The target was the ACB domain-containing protein from Ceratodon purpureus.

Target sequence: MGLEDESQKMSPAVVETKEIPDSVNHADKLEEEFQKAVQEAKDIPDSIDHMDKLTLYGLFKTATVGKCNIEDPGMLNITANAKYRAWKLFEGKTKDEAKAEYITKITQIREDL

Starting binder sequence: QSKRTHEQLVLEALFLLAEVAKELGGSSKEVYEIFRIIQILARNPNNASSRRALRRIIRILRRIIRRLRQ

Co-folded model of the target and the binder:
Amino acid sequence: MGLEDESQKMSPAVVETKEIPDSVNHADKLEEEFQKAVQEAKDIPDSIDHMDKLTLYGLFKTATVGKCNIEDPGMLNITANAKYRAWKLFEGKTKDEAKAEYITKITQIREDL
Amino acid sequence: QSKRTHEQLVLEALFLLAEVAKELGGSSKEVYEIFRIIQILARNPNNASSRRALRRIIRILRRIIRRLRQ
């Protein structure tokens, strides 16, 4: 079931000043790696596969916003419709899952260049 | 290519169509007709004919993009 180690890592006084549970340290590191991947994405050429572009978009929106929070734009705009559907495709993931998958996807794309 | 789900086919078709519209400088009547067809096909996720039509649309759109960029 859970991550039982979190309660066992705490020292009374020192934990409040320096010791952070592993889950918190993981989240900070994940965020750092995610932001690095976002910067690396800027160097990816516009010629990459269209599904990779959509995957990165959907994962990014889920990683930064979470579940899709806009209404279906319908027939008003093709690009808006595609972006909306890309977000909806990945909205079931947690923010942390989307961040991890975004990092992996950026790495895979850069290795294939 | 990995086997793509119905929703992935819809997304790819829409993204390619948006690229065609961009290369043409805007959305024409023909582009909007394809958009409407894709939306109809999107409502039929369990239909093999719909997936086959989406794959055909994707092939056509990729060919058009290649020609427009040459």
């Amino acid at each position: 079931m859970g991550l039982e180690d979190e309660s066992q890592k705490m020292s009374p006084a020192v934990v409040e000043t320096k010791e952070i549970p592993d889950s918190v340290n993981h989240a900070d590191k994940l965020e750092e790696e995610f932001q690095k991947a976002v910067q690396e994405a800027k160097d990816i050429p516009d010629s990459i596969d269209h599904m990779d572009k959509l995957t990165l978009y959907g994962l990014f929106k889920t990683a930064t916003v979470g579940k899709c929070n806009i209404e279906d734009p319908g027939m008003l705009n093709i690009t808006a419709n595609a972006k909306y559907r890309a977000w909806k495709l990945f909205e079931g993931k947690t923010k942390d899952e989307a961040k991890a998958e975004y990092i992996t996807k950026i790495t895979q794309i850069r290795e294939d260049l | 290519q990995s086997k793509r789900t119905h929703e992935q086919l819809v997304l790819e078709a829409l993204f390619l169509l948006a690229e065609v519209a961009k290369e043409l400088g805007g959305s024409s009547k023909e582009v909007y007709e394809i958009f409407r067809i894709i939306q109809i096909l999107a409502r039929n996720p369990n239909n093999a004919s719909s997936r086959r039509a989406l794959r055909r649309i994707i092939r056509i759109l990729r060919r058009i993009i290649r020609r427009l960029r040459q």

All structures and binding effects described here were predicted by computation rather than measured in the laboratory.

## Step 1: positions 14 and 16

The binder's first helix received L to K at position 14 and L to F at position 16, and predicted binding was greatly reduced. The leucines had rested against target A82 and H50, respectively, whereas the variant could not be placed reliably. Burying a charge near A82 or crowding H50 may have been responsible. The starting design remained the running best.

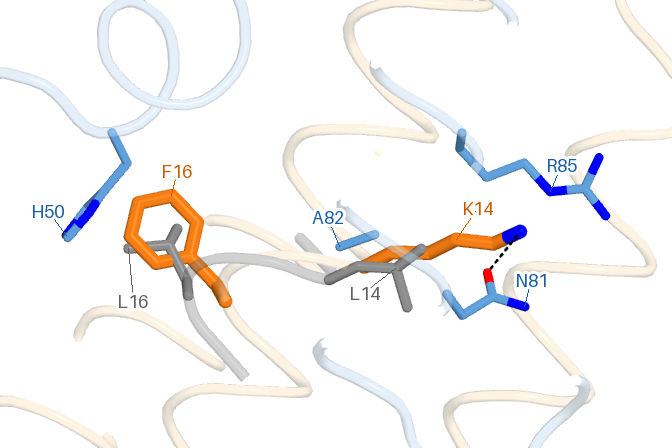
L to K at position 14 and L to F at position 16 are shown with target H50, N81, A82 and R85, with old side chains gray, new ones orange and target residues blue. Here and below, any dashes link polar atoms that lie close in one sampled model; only those that persist from model to model count as bonds in the text.

## Step 2: position 35

F to I at position 35, in the second helix, was predicted to impair binding and was discarded. The phenylalanine had spanned target M75, N77, I78 and N81, while isoleucine reached only M75 and I78. Binder Y32 also lost its hydrogen bond to the target's L76 backbone. Isoleucine probably gave up surface without offering a polar interaction in return.

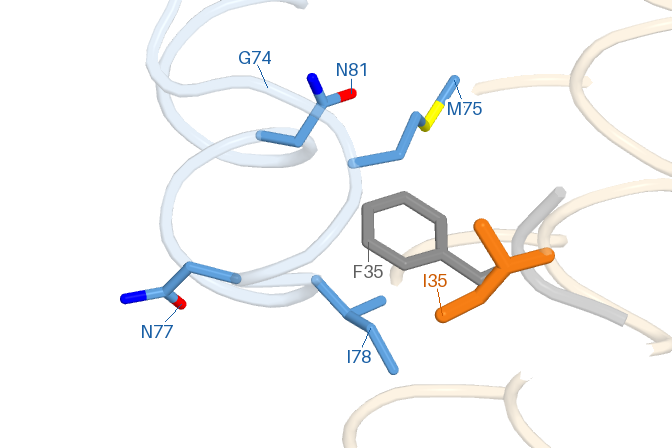
F to I at position 35 is shown with target G74, M75, N77, I78 and N81.

## Step 3: positions 7 and 17

With E to D at position 7 and L to V at position 17, the design was far less likely to bind, by the model, and was rejected. Binder E7 had formed a salt bridge with target R85, and L17 had touched target I78. The shorter replacements may have fallen short of these partners, although the variant's placement was too uncertain to tell.

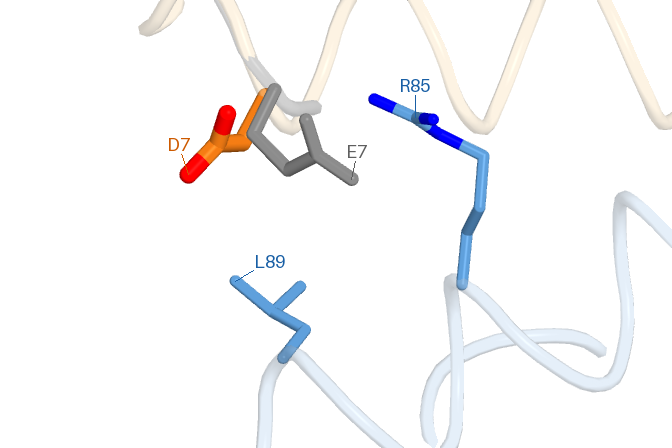
E to D at position 7 is shown with target R85 and L89, with the variant overlaid on the earlier pose.

## Step 4: positions 27 and 35

S to P at position 27 and F to N at position 35 together improved predicted binding, giving a new running best. Binder N35 kept contact with target I78 and hydrogen-bonded to the M75 backbone, although binder Y32 lost its bond to L76. The loop residue S27 had only grazed target I78, and proline made no consistent contact. An amide may suit the exposed target backbone, and proline may stiffen the binder's loop, but their contributions were not separated.

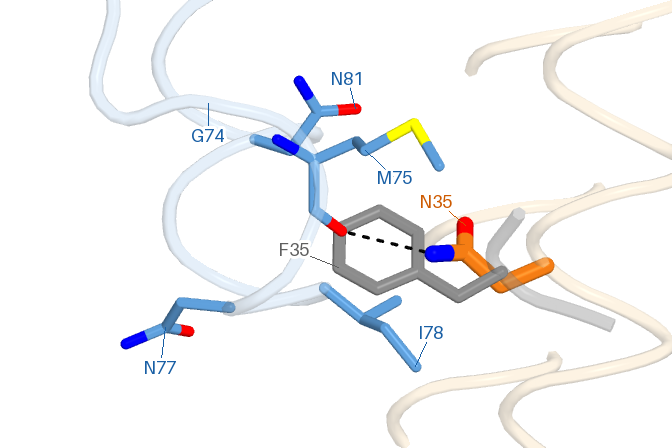
F to N at position 35 is shown with target G74, M75, N77, I78 and N81.

## Step 5: position 7

E to R at position 7 was predicted to be strongly deleterious and was dropped. Arginine preserved the glutamate's contact with target L89 but lost the salt bridge to R85. Placing a positive charge beside that target arginine probably added repulsion as well.

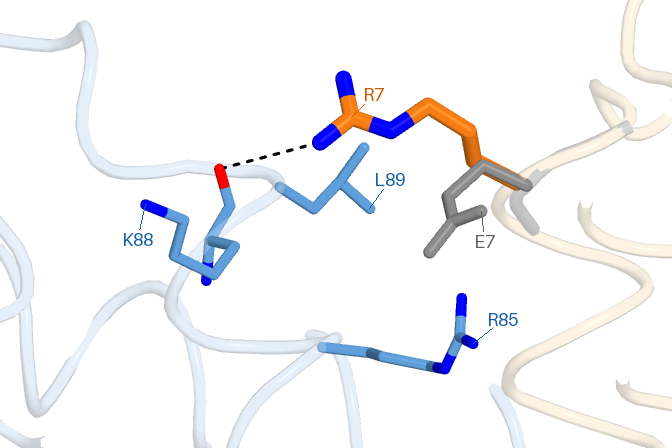
E to R at position 7 is shown with target R85, K88 and L89.

## Step 6: positions 18 and 39

A variant with A to I at position 18 and Q to N at position 39 was predicted to bind much more weakly and was set aside. Binder A18 had sat against target I78 and T79, whereas isoleucine touched only I78. N39 kept the glutamine's contact with target M75 and hydrogen bond to N81, and added a bond to R85. However, the binder shifted, breaking the salt bridges from its R4 and E7 to target D49 and R85. The bulkier isoleucine may have fitted poorly among its neighbours.

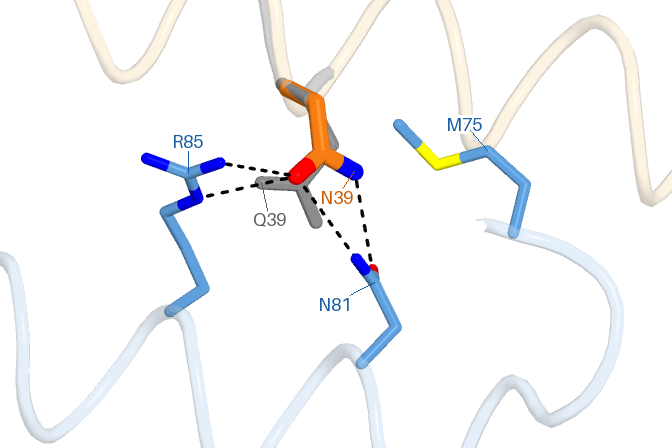
Q to N at position 39 is shown with target M75, N81 and R85, with the old binder overlaid on the new pose.

## Step 7: positions 17 and 19

Predicted binding was sharply reduced by L to V at position 17 with E to L at position 19, and neither was kept. Valine still touched target I78. Leucine removed a negative charge from near target D46 but only brushed H50. These contacts did not explain so large a loss.

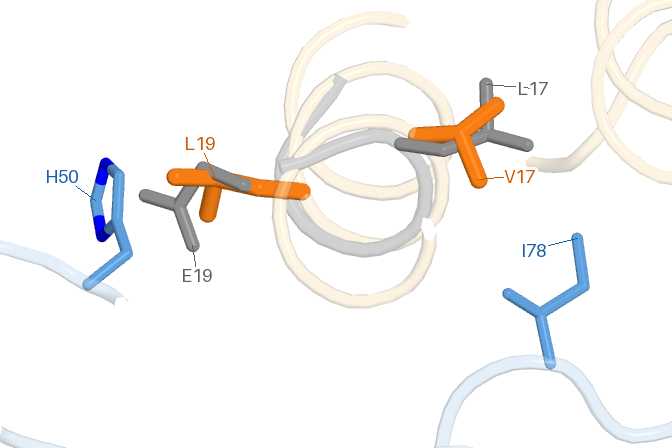
L to V at position 17 and E to L at position 19 are shown with target H50 and I78.

## Step 8: position 18

A to L at position 18 was predicted to impair binding severely and was rejected. Alanine had fitted against target I78 and T79, but the leucine variant had no dependable bound arrangement. This design probably left too little room there for a larger side chain.

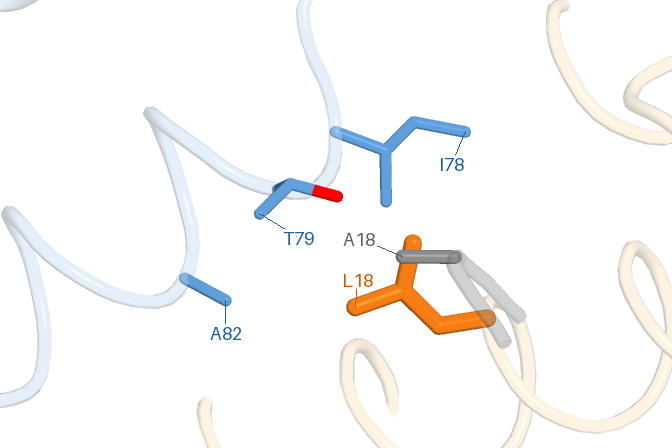
A to L at position 18 is shown with target I78, T79 and A82.

## Step 9: position 19

E to A at position 19 was predicted to be neutral, and the running best stood. Alanine removed the charge near target D46 and lightly touched H50, while binder L11 and F15 gained contacts with target L54 and A82, respectively. Any repulsion from D46 therefore seemed to have cost little.

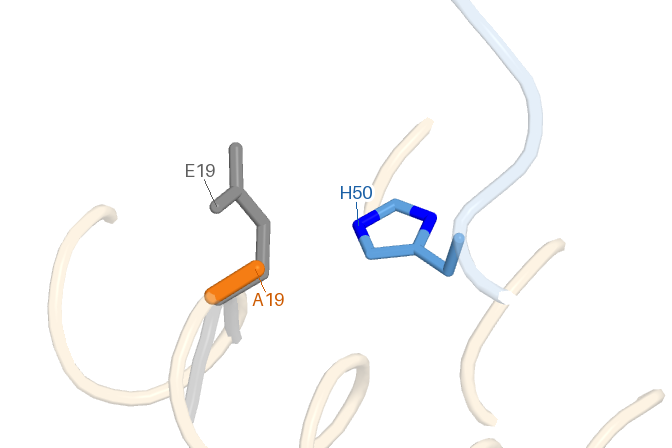
E to A at position 19 is shown with target H50.

## Step 10: positions 4 and 7

R to E at position 4 and E to K at position 7 made the design far less likely to bind, by the model, and were discarded. Binder R4, in a loop, had paired with target D49 and touched M51, while E7 had paired with target R85. No credible complex emerged, plausibly because both attractions had become repulsions.

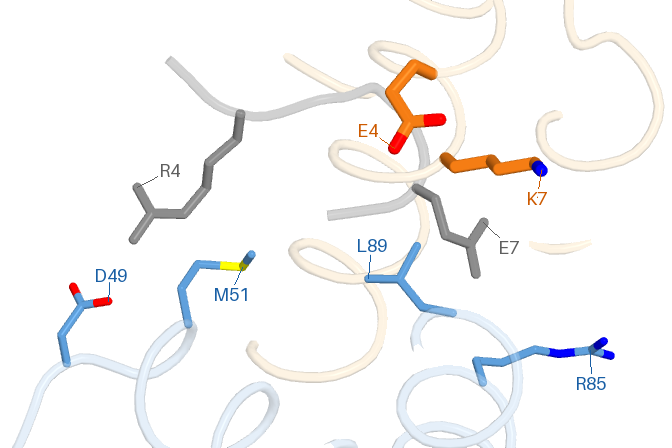
R to E at position 4 and E to K at position 7 are shown with target D49, M51, R85 and L89.

## Step 11: positions 12 and 17

The pairing of E to K at position 12 with L to M at position 17 was predicted to be highly deleterious and was abandoned. Binder E12 had lain near target D49, so lysine offered a complementary charge, yet the variant could not be positioned with confidence. Methionine may have covered target I78 less well than leucine, but the cause remained unresolved.

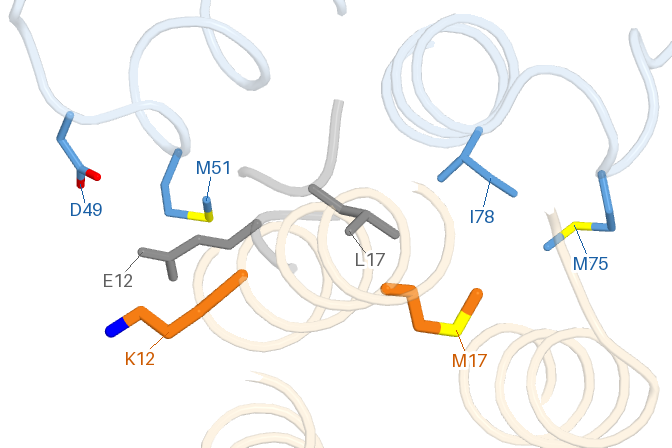
E to K at position 12 and L to M at position 17 are shown with target D49, M51, M75 and I78.

## Step 12: position 15

With G in place of F at position 15, the design was predicted to bind more tightly and became the running best. The ring had pressed against target H50, K53 and L54, whereas glycine scarcely reached H50 and L54. Binder L11 also lost contact with target L89. Since contacts were lost and glycine usually destabilizes helices, the gain suggested that the ring had hindered the seating of the first helix.

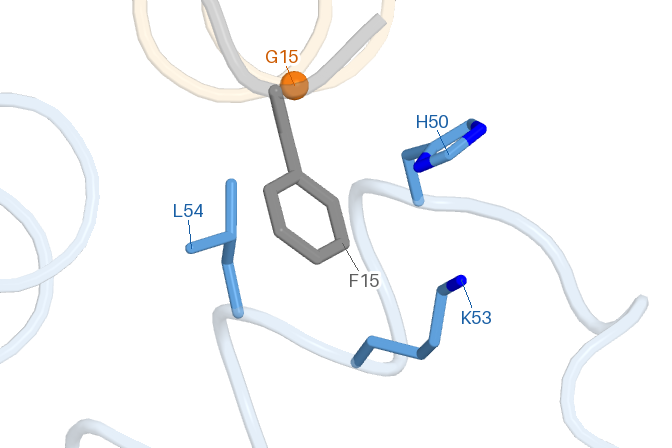
F to G at position 15 is shown with target H50, K53 and L54.

## Step 13: positions 4 and 32

R to Q at position 4 with Y to I at position 32 was predicted to impair binding markedly and was not retained. Glutamine lost the arginine's salt bridge to target D49 and its contact with M51. Isoleucine met target L76 more fully than tyrosine had, but binder E7 and L16 lost touch with target L89 and H50. The missing charge pair may have mattered, though neither edit was tested alone.

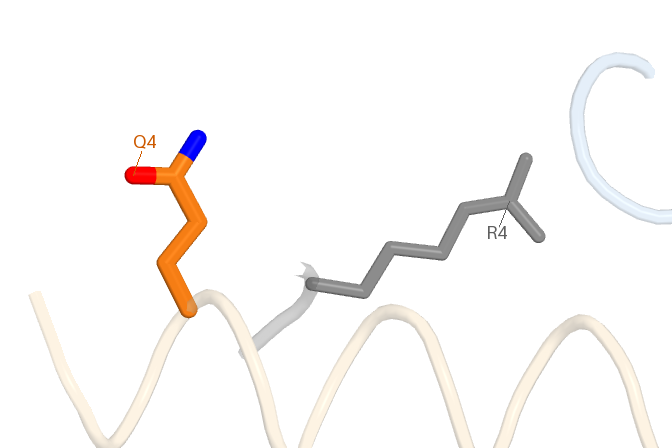
R to Q at position 4 is shown with the old binder overlaid on the new pose and no target residue near enough to draw.

## Step 14: positions 14 and 16

After L to P at position 14 and L to A at position 16, predicted binding was drastically reduced, and the running best was unchanged. The leucines had contacted target A82 and H50, but the variant had no trustworthy placement. Proline lacks the backbone hydrogen that a helix needs and may have distorted this one, while alanine offered less nonpolar surface.

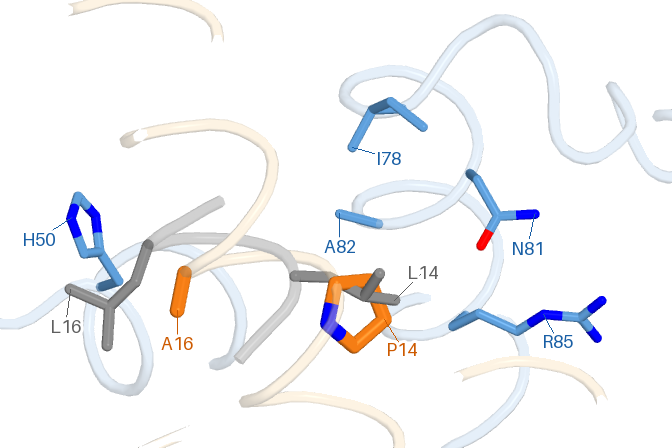
L to P at position 14 and L to A at position 16 are shown with target H50, I78, N81, A82 and R85.

## Step 15: positions 10 and 19

The design carrying V to N at position 10 and E to D at position 19 was predicted to bind far more weakly and was dropped. N10 hydrogen-bonded to target R85, which valine had simply rested against, and D19 added a hydrogen bond to the existing contact with target H50. Meanwhile, binder E7 and L11 lost their interactions with R85, and binder N35 lost its bond to target M75. The new bonds apparently did not compensate.

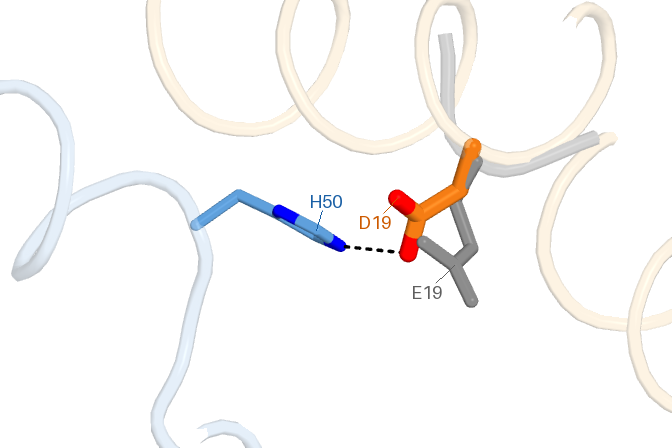
E to D at position 19 is shown with target H50.

## Step 16: positions 18 and 39

A to I at position 18 and Q to N at position 39, now made alongside G15, were predicted to be beneficial and were carried forward. Alanine had only skimmed target I78 and T79, whereas I18 lay against H50. N39 retained the interactions with target M75 and N81 and added a hydrogen bond to R85. Binder V10 gained contact with target L89, and L11 with L54 and T55, although the salt bridges of R4 and E7 were lost. Only position 15 distinguished this variant from that of step 6, so removing the ring had probably made room for isoleucine.

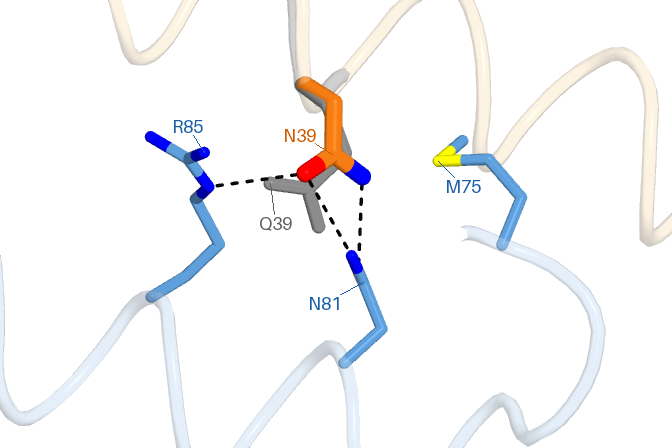
Q to N at position 39 is shown with target M75, N81 and R85, with the old binder overlaid on the new pose.

## Step 17: positions 43 and 49

R to E at position 43 and S to A at position 49 left predicted binding essentially unchanged and were not adopted. In the second helix, E43 replaced a like-charge contact with target R85 by a salt bridge. Position 49, in the third helix, had no lasting target contact in either form. The new charge pair may have been too exposed to solvent to add much.

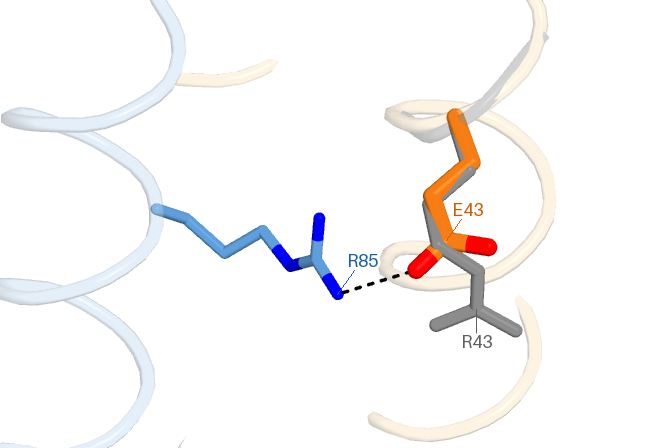
R to E at position 43 is shown with target R85.

## The final design and the target's preferences

The best design came from step 16 and carried G15, I18, P27, N35 and N39. It was far more likely to bind than the starting design, by the model, and its interface was predicted with confidence.

Final binder sequence: QSKRTHEQLVLEALGLLIEVAKELGGPSKEVYEINRIINILARNPNNASSRRALRRIIRILRRIIRRLRQ

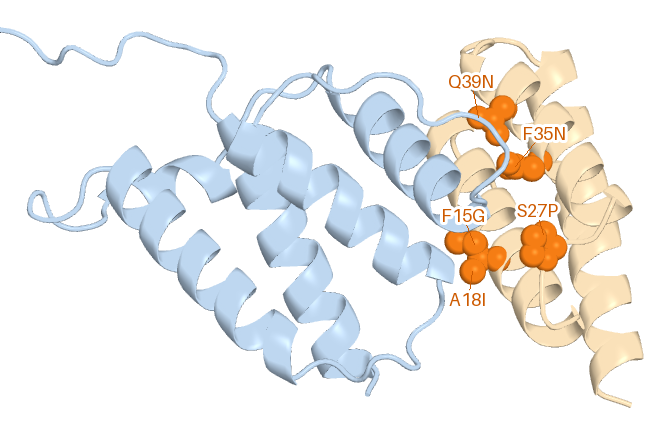
The final complex is shown with the target pale blue, the binder pale orange and side chains that differ from the start as orange spheres.

The predictions favored nonpolar side chains along the binder's first helix. L11 lay against target L54, T55, A86, L89 and F90, with V10 beside L89 and L14 against A82 and R85. Target I78 was surrounded by binder L17, P27, V31, Y32 and N35. Glycine was preferred to phenylalanine at position 15, and isoleucine at position 18, against target H50, was favored only with G15 present.

On the second helix, the favored design used hydrogen-bonding side chains: Y32 to the target's L76 backbone, N35 to N81, and N39 to N81 and R85. Relieving like-charge contacts at binder positions 19 and 43 brought no predicted gain.

The predictions argued against a positive charge at position 7, even though the final design lacked the salt bridge there, and against isoleucine at position 35 or a bulky residue at position 18 alongside F15. Every variant that replaced L14 or L17 also fared much worse, although each carried a second edit.